Proline stands out at this site: three in a row sit in one loop, another lies in a second loop, and one more sits in a neighbouring helix. The target is a DUF86 domain-containing protein from Sphingomonadales, possibly a single domain of it, and the binder is an 87-residue minibinder. Every structure and outcome here comes from computation, and none from measurement.

Target sequence: MTAPETAILQALDSSAATIAVGVQETLDLLGPPPASPAAFDALDRVQRTAATALLKRIEQQQDILARMFRTALIADGVDIAPMTARDIANRMEKLGVIPDAAGWSALVRLRNRLAHEYPLNPHQQHQRLLDAIAAAPLLDAIHSSLADFLRRQALLPVKG

Starting binder: GEKVEVILKDEDGKIAKEIILESVSKEELQKNIKKLKDENKKLLQEEVKKSKKLKDKKEKKRAYKTYLSNTKSILKAIFKLMRRLNQ

Folding the sequences together gives this model.
């Protein structure tokens, strides 16, 4: 364990906490999910802005957690250079940080859809928003689990 | 087998549903995790339907907050069961 990894993990944890607050604020502004693609199209300006912000914040949170996984393994002395994203997810599952690697892989696929795909129709736009709303509490639970693990490993300070 | 209990509440904070799961084998753990994932999917579907039917803003907001609280409870149980499955 080195001081650089500990400092990086503290910064990433702080960033993840900030993003989580932003996700909650965005969910509050968005309010109840639109019931249909037509209801999605009828969202007002504030709700549309909140929907866009939610998608971006989900993407950011997933990216931060993925980097925290890698940094945690580096701090534990693991050579991550030959490891694929699946290898890292499998290791996090074995450590009990995430409940299963398949669930994490689904979040990665969602993140990639949010970052790279332009939805062509209202159905796709509506479904992406619903997927992001469902992902928000899951990412929060994973962050909490990871932070608890890191505290047990003395890689994050104990909460006062 | 160890029991896991999930209590889902209505908008008034009263018990709307109680899910009690006992798992003594890996097969039962997998079945119970799937049941909880399916229940969580139902919660979102129900919230989307309530958003369509309810007209009062205050009632919509209470239903939404209830959904967010209940999905957190289900996810906590899923995490507990999956950690046990992976031991």
């Amino acid at each position: 364990m080195t001081a650089p990894e500990t400092a990086i993990l503290q910064a990433l944890d702080s960033s993840a906490a900030t993003i989580a607050v932003g996700v909650q604020e965005t969910l509050d502004l968005l309010g109840p999910p639109p019931a249909s693609p037509a209801a999605f199209d009828a969202l007002d300006r504030v709700q549309r802005t909140a929907a866009t912000a939610l998608l971006k914040r989900i993407e950011q949170q997933q990216d931060i957690l993925a980097r925290m996984f890698r940094t945690a393994l580096i701090a534990d002395g693991v050579d991550i250079a030959p490891m694929t994203a699946r290898d890292i997810a499998n290791r996090m599952e074995k450590l009990g940080v995430i409940p299963d690697a398949a669930g994490w892989s689904a979040l990665v696929r969602l993140r990639n859809r949010l970052a790279h795909e332009y939805p062509l129709n209202p159905h796709q736009q509506h479904q992406r928003l619903l997927d992001a709303i469902a992902a928000a509490p899951l990412l929060d639970a994973i962050h909490s689990s990871l932070a608890d693990f890191l505290r047990r490993q003395a890689l994050l300070p104990v909460k006062g | 087998g160890e029991k896991v209990e999930v209590i889902l509440k209505d908008e008034d904070g009263k018990i709307a549903k109680e899910i009690i799961l006992e798992s003594v084998s890996k097969e039962e753990l997998q079945k119970n995790i799937k049941k909880l994932k399916d229940e969580n999917k139902k919660l979102l579907q129900e919230e989307v339907k309530k958003s369509k039917k309810l007209k009062d803003k205050k009632e919509k907001k209470r239903a939404y907050k209830t959904y967010l609280s209940n999905t957190k409870s289900i996810l906590k149980a899923i995490f507990k069961l999956m950690r046990r499955l992976n031991q």

The binder's first helix runs past target P33 and A35. Its second reaches from target L27, across P137 and L138, to P99. Each trial changes the binder and is compared with the parent sequence, the best design up to that point.

Trial 1. What does M82L do in the second helix?

Result: Predicted affinity decreases sharply. M82 rests against target P99 and D100, but with leucine the complex cannot be modelled reliably. Both side chains are hydrophobic, so leucine's branched shape may be the difficulty.

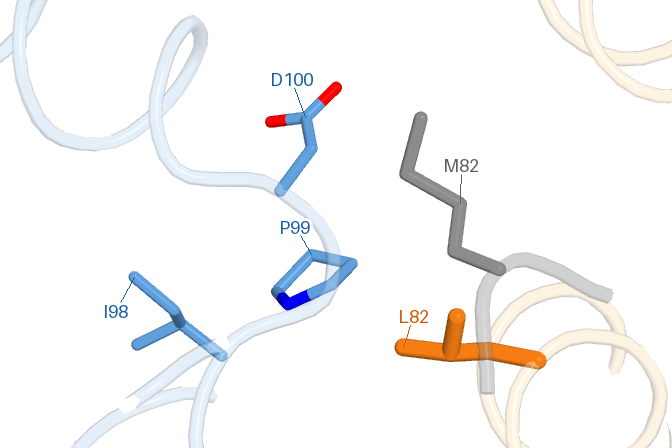
M82L, laid onto the parent's pose, beside I98, P99 and D100, with the old side chain gray, the new one orange and target residues blue. Only one of the repeated predictions is pictured each time, with dashes for its possible hydrogen bonds; the text follows the consensus of the predictions, so the two can differ.

Trial 2. How does K52S+L68K fare, with one change in each helix?

Result: Predicted binding is essentially unchanged. Serine gives up most of K52's contact with target A35. Position 68, where leucine only grazed target Q24, gains a salt bridge to target D28. A loss and a gain may cancel, or both may matter little.

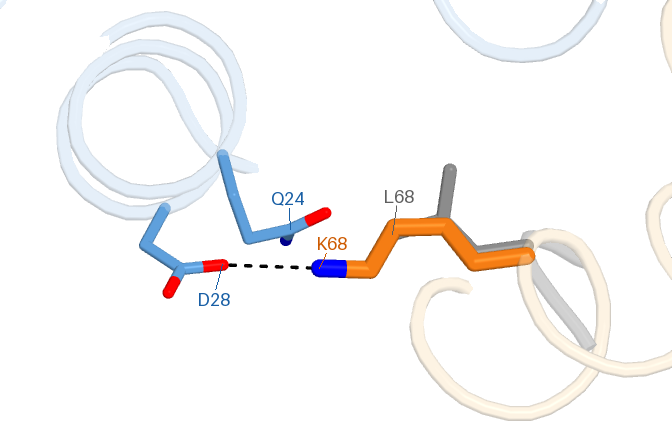
L68K with target Q24 and D28.

Trial 3. What follows from M82Y?

Result: The predicted effect is strongly negative. Again no dependable pose emerges. A rigid ring may need more room beside target P99 and D100 than flexible methionine does.

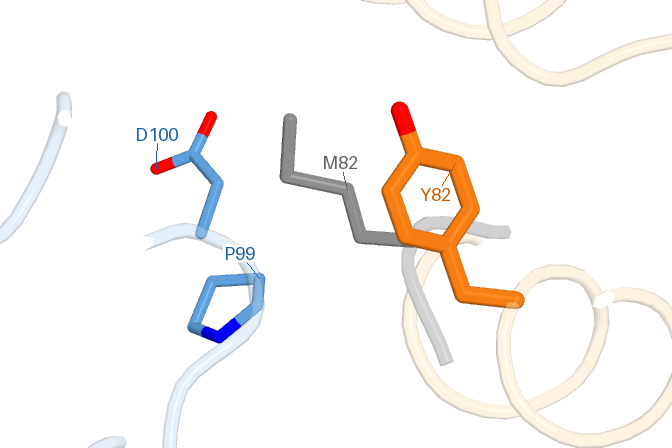
M82Y, laid onto the parent's pose, with target P99 and D100.

Trial 4. What happens with Y64F+L75H, both in the second helix?

Result: Predicted binding is improved, and this becomes the parent sequence. Without its hydroxyl, position 64 loses a hydrogen bond to the backbone of target L27. The ring still lies against L27, G31, P32 and P33 and now reaches I133, a largely nonpolar pocket that plausibly suits phenylalanine. H75 keeps leucine's contacts with target P137 and L138 and adds A141, while binder L68 settles against target L27. Neither change can be credited alone.

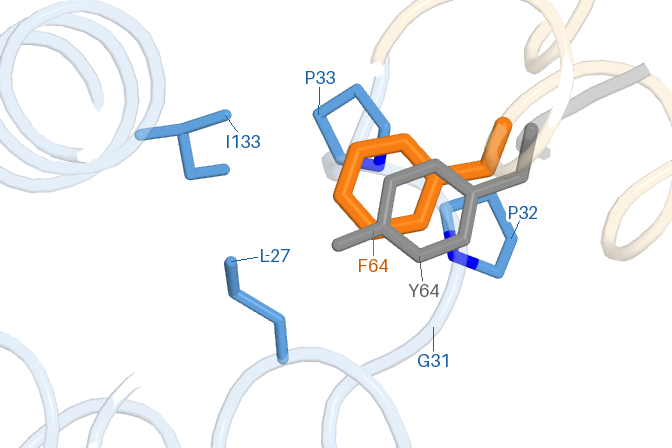
Y64F with target L27, G31, P32, P33 and I133.

Trial 5. What comes of T71S, midway along the second helix?

Result: Predicted affinity increases, and the change is carried forward. Serine meets target P137 as threonine did, with one methyl group fewer. Binder K72 now touches target D140, while binder I78 leaves target P99. The smaller residue may let the helix seat itself more comfortably.

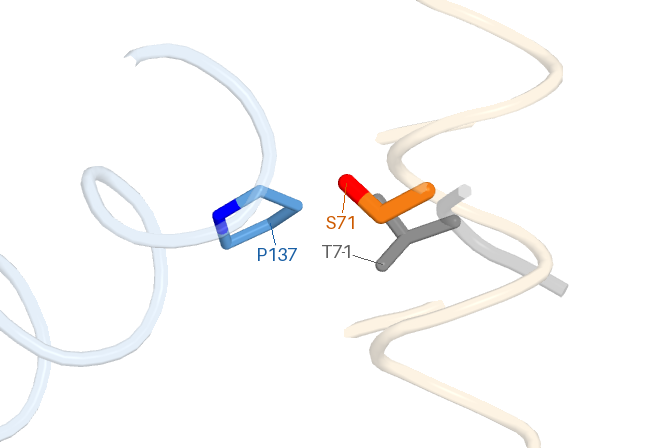
T71S with target P137.

Trial 6. How does V48A+Y67M turn out?

Result: The pair is predicted to be very damaging. V48 covered target P33 and A35, and Y67 brushed target I133, A134 and P137. Neither replacement holds a steady contact. Binder E47 and S51 also let go of the proline loop, despite some gains along the second helix. The first helix seems to loosen, though either change could be responsible.

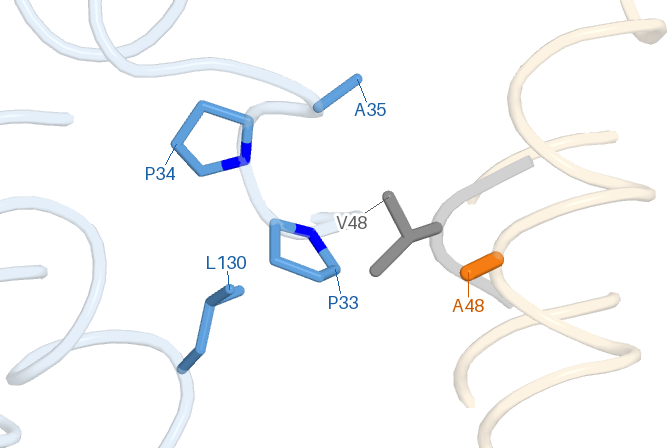
V48A with target P33, P34, A35 and L130.

Trial 7. What is the effect of K60A in the second helix?

Result: The variant is a better predicted binder and becomes the parent sequence. Lysine and alanine both touch target P32, so the contacts do not explain the gain. Perhaps a methyl group is all this proline needs, and alanine also favors a helix.

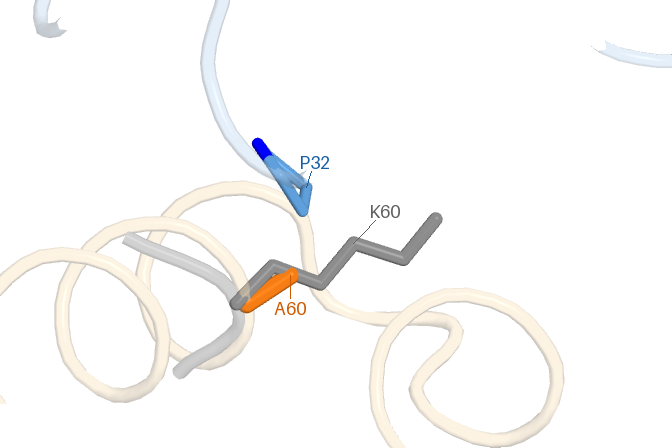
K60A with target P32.

Trial 8. What does E47Y do in the first helix?

Result: Predicted binding is reduced. Tyrosine leans on target P33, as glutamate did. Binder S51 and K61 lose hydrogen bonds to the backbone of target P33 and D28, respectively, and binder K52 leaves target A35. New contacts form along the second helix, including a hydrogen bond from K72 to target S144, but apparently do not compensate.

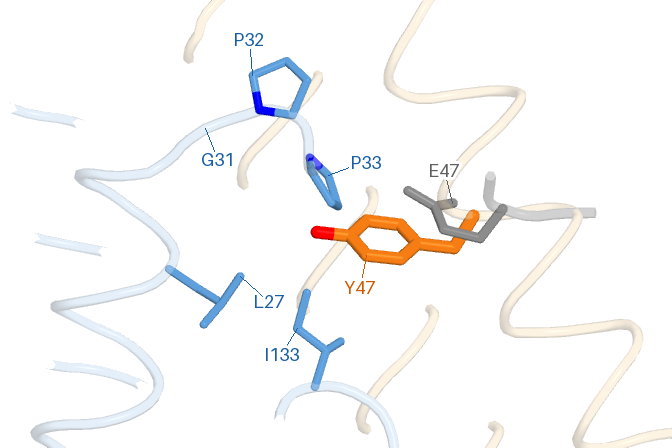
E47Y with target L27, G31, P32, P33 and I133.

Trial 9. How does E47F compare?

Result: The change is predicted to be tolerated, with no clear gain. Phenylalanine also meets target P33, and the same two hydrogen bonds disappear, so their loss cannot fully explain tyrosine's outcome. Here binder K61 forms a salt bridge with target D28, which may offset the cost.

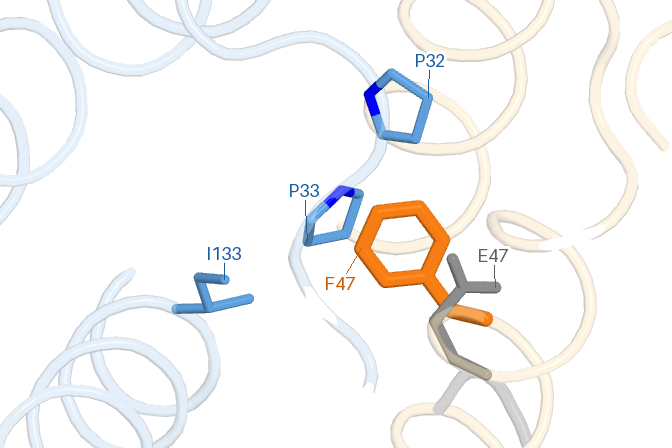
E47F with target P32, P33 and I133.

Trial 10. What happens with L68M?

Result: Predicted affinity decreases steeply. Methionine keeps leucine's contact with target L27 and extends to A136 and P137, while binder K72 loses a salt bridge to target D140. The longer side chain may crowd this spot. Touching more residues does not guarantee a better fit.

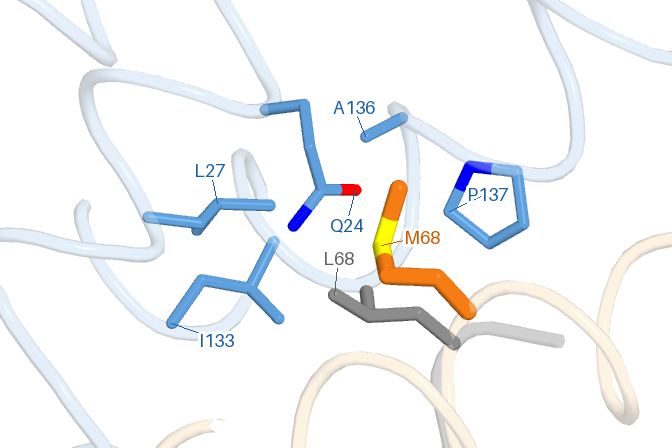
L68M with target Q24, L27, I133, A136 and P137.

Trial 11. What about F64L+L68M, one helical turn apart?

Result: Predicted binding is about the same as the parent's. L64 retains only target L27 from the pocket that phenylalanine filled. M68 makes the same contacts as in the previous trial, and the K72 salt bridge is again absent. F64L thus offsets the cost of L68M, possibly by making room for methionine.

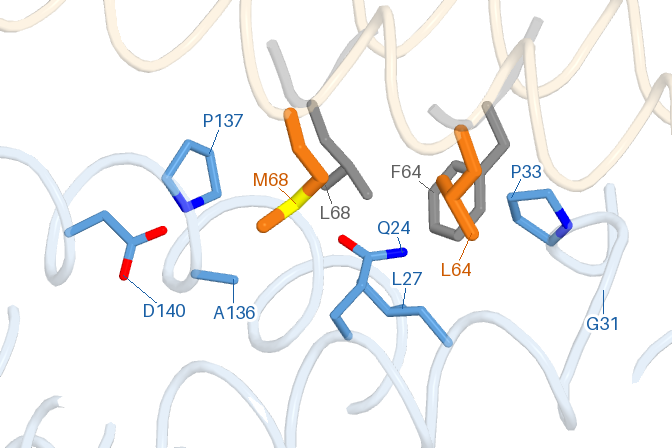
F64L+L68M with target Q24, L27, G31, P33, A136, P137 and D140.

Trial 12. What follows from L44V in the first helix?

Result: This is a much poorer predicted binder. L44 only skims target L130 and A134, and the shorter valine makes no lasting contact. Binder V48 loses target A35, and binder R83 loses a hydrogen bond to the backbone of target G96, although the second helix gains other contacts. Leucine may help support the binder's own fold, and valine is less suited to helices.

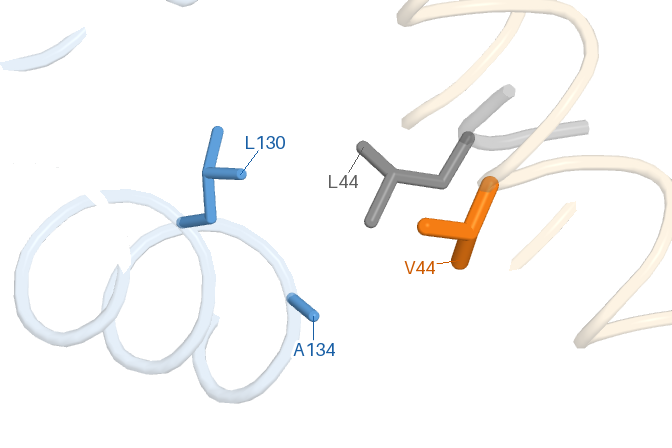
L44V with target L130 and A134.

Trial 13. How does L68E fare?

Result: Predicted binding is greatly reduced. Leucine's firm contact with target L27 gives way to glancing ones with Q24, L27 and P137, and binder K61 loses its hydrogen bond to the backbone of target D28. A negative charge probably sits poorly among nonpolar residues and near D28, which lysine paired with in trial 2.

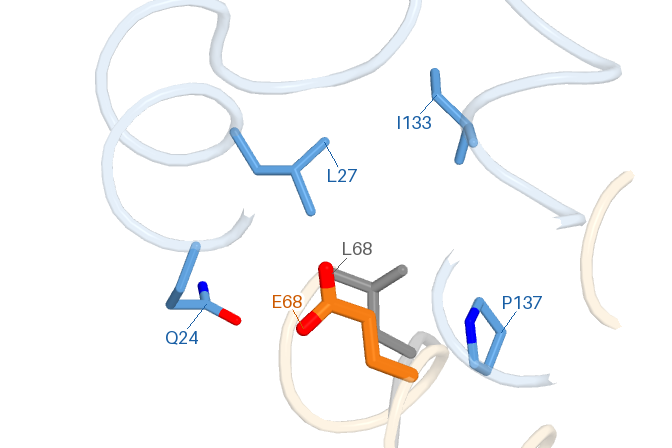
L68E with target Q24, L27, I133 and P137.

Trial 14. What does M82A do?

Result: The predicted effect is positive, and this becomes the parent sequence. Alanine keeps the contact with target P99 and gives up D100. Binder I78 returns to P99 and binder N86 hydrogen-bonds to the backbone of target E93, though the K72 salt bridge is lost. Taken with leucine and tyrosine, this suggests a tight space that flexible methionine can accept and alanine fits more easily.

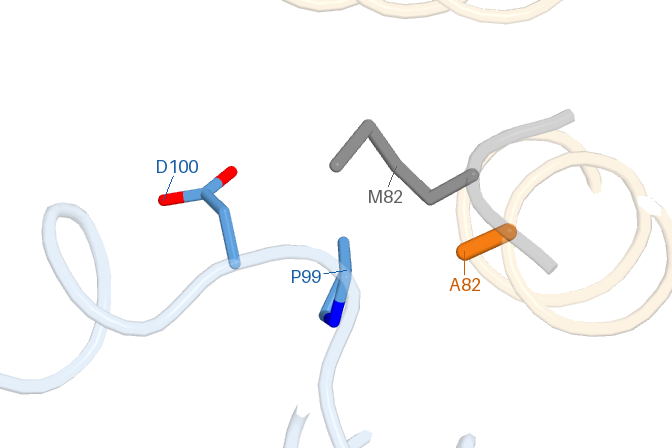
M82A with target P99 and D100.

Trial 15. What comes of K37R in the first helix?

Result: Predicted affinity stays about level. Arginine preserves lysine's salt bridge with target D100, so either positive side chain appears to serve. Binder K72 regains its salt bridge to target D140 without evident benefit.

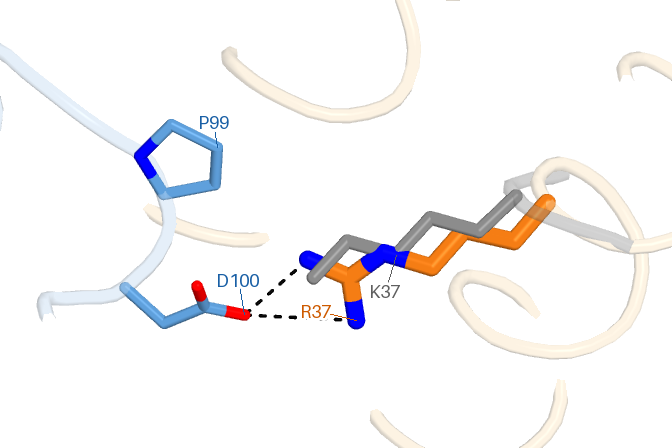
K37R with target P99 and D100.

Trial 16. What is the effect of E47R?

Result: The change is predicted to be damaging. Arginine lies against target P33 just as glutamate does, and the contacts offer no explanation. Reversing the charge might disturb the lysine-rich binder itself.

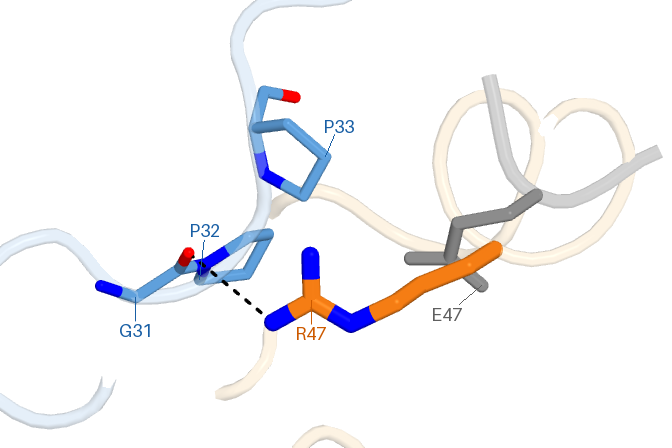
E47R with target G31, P32 and P33.

Trial 17. How does I78W turn out in the second helix?

Result: Predicted binding is practically unchanged. Tryptophan takes over isoleucine's contact with target P99. Binder K26 gains salt bridges to target E93 and D100, and binder Q30 hydrogen-bonds to D100. Meanwhile, binder K37, E47 and V48 lose their contacts with target D100, P33 and A35, respectively. The large ring seems to trade one set of interactions for another.

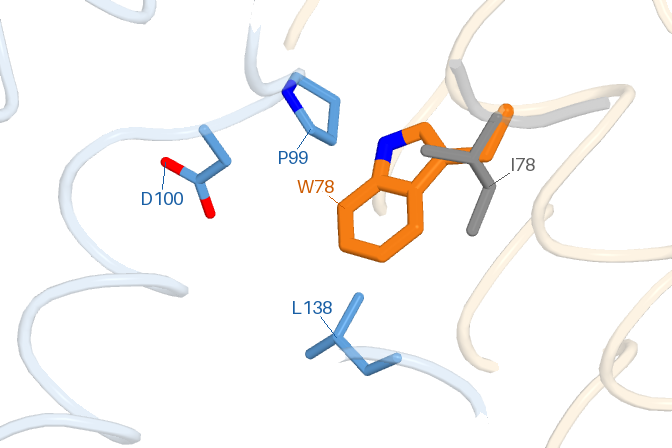
I78W with target P99, D100 and L138.

The best design overall comes from trial 14 and carries K60A+Y64F+T71S+L75H+M82A. It is a far better predicted binder than the starting design, and its interface is modelled with confidence.

Final binder: GEKVEVILKDEDGKIAKEIILESVSKEELQKNIKKLKDENKKLLQEEVKKSKKLKDKKEAKRAFKTYLSNSKSIHKAIFKLARRLNQ

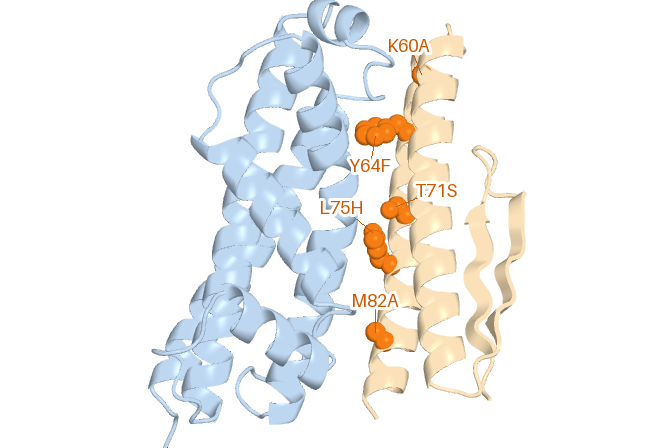
The final complex, with the target pale blue, the binder pale orange and the side chains that differ from the start as orange spheres.

Against this target, the predictions favor a mostly nonpolar interface carried by the second helix. Binder F64 fills the pocket between target L27, the proline loop and I133, with L68 beside it. H75, introduced only together with F64, covers target P137 and L138. Binder F79, never varied, spans target P99, L138, A141, I142 and S145. Facing the prolines, small side chains are favored: alanine at 60 for target P32, serine at 71 for P137 and alanine at 82 for P99.

In the first helix, the predictions favor keeping L44, E47 and V48, with S51 hydrogen-bonding to the backbone of target P33 and a positive residue at 37 facing target D100. They argue against leucine or tyrosine at 82, glutamate at 68, methionine at 68 alongside F64, tyrosine or arginine at 47, valine at 44, and the V48A+Y67M pair.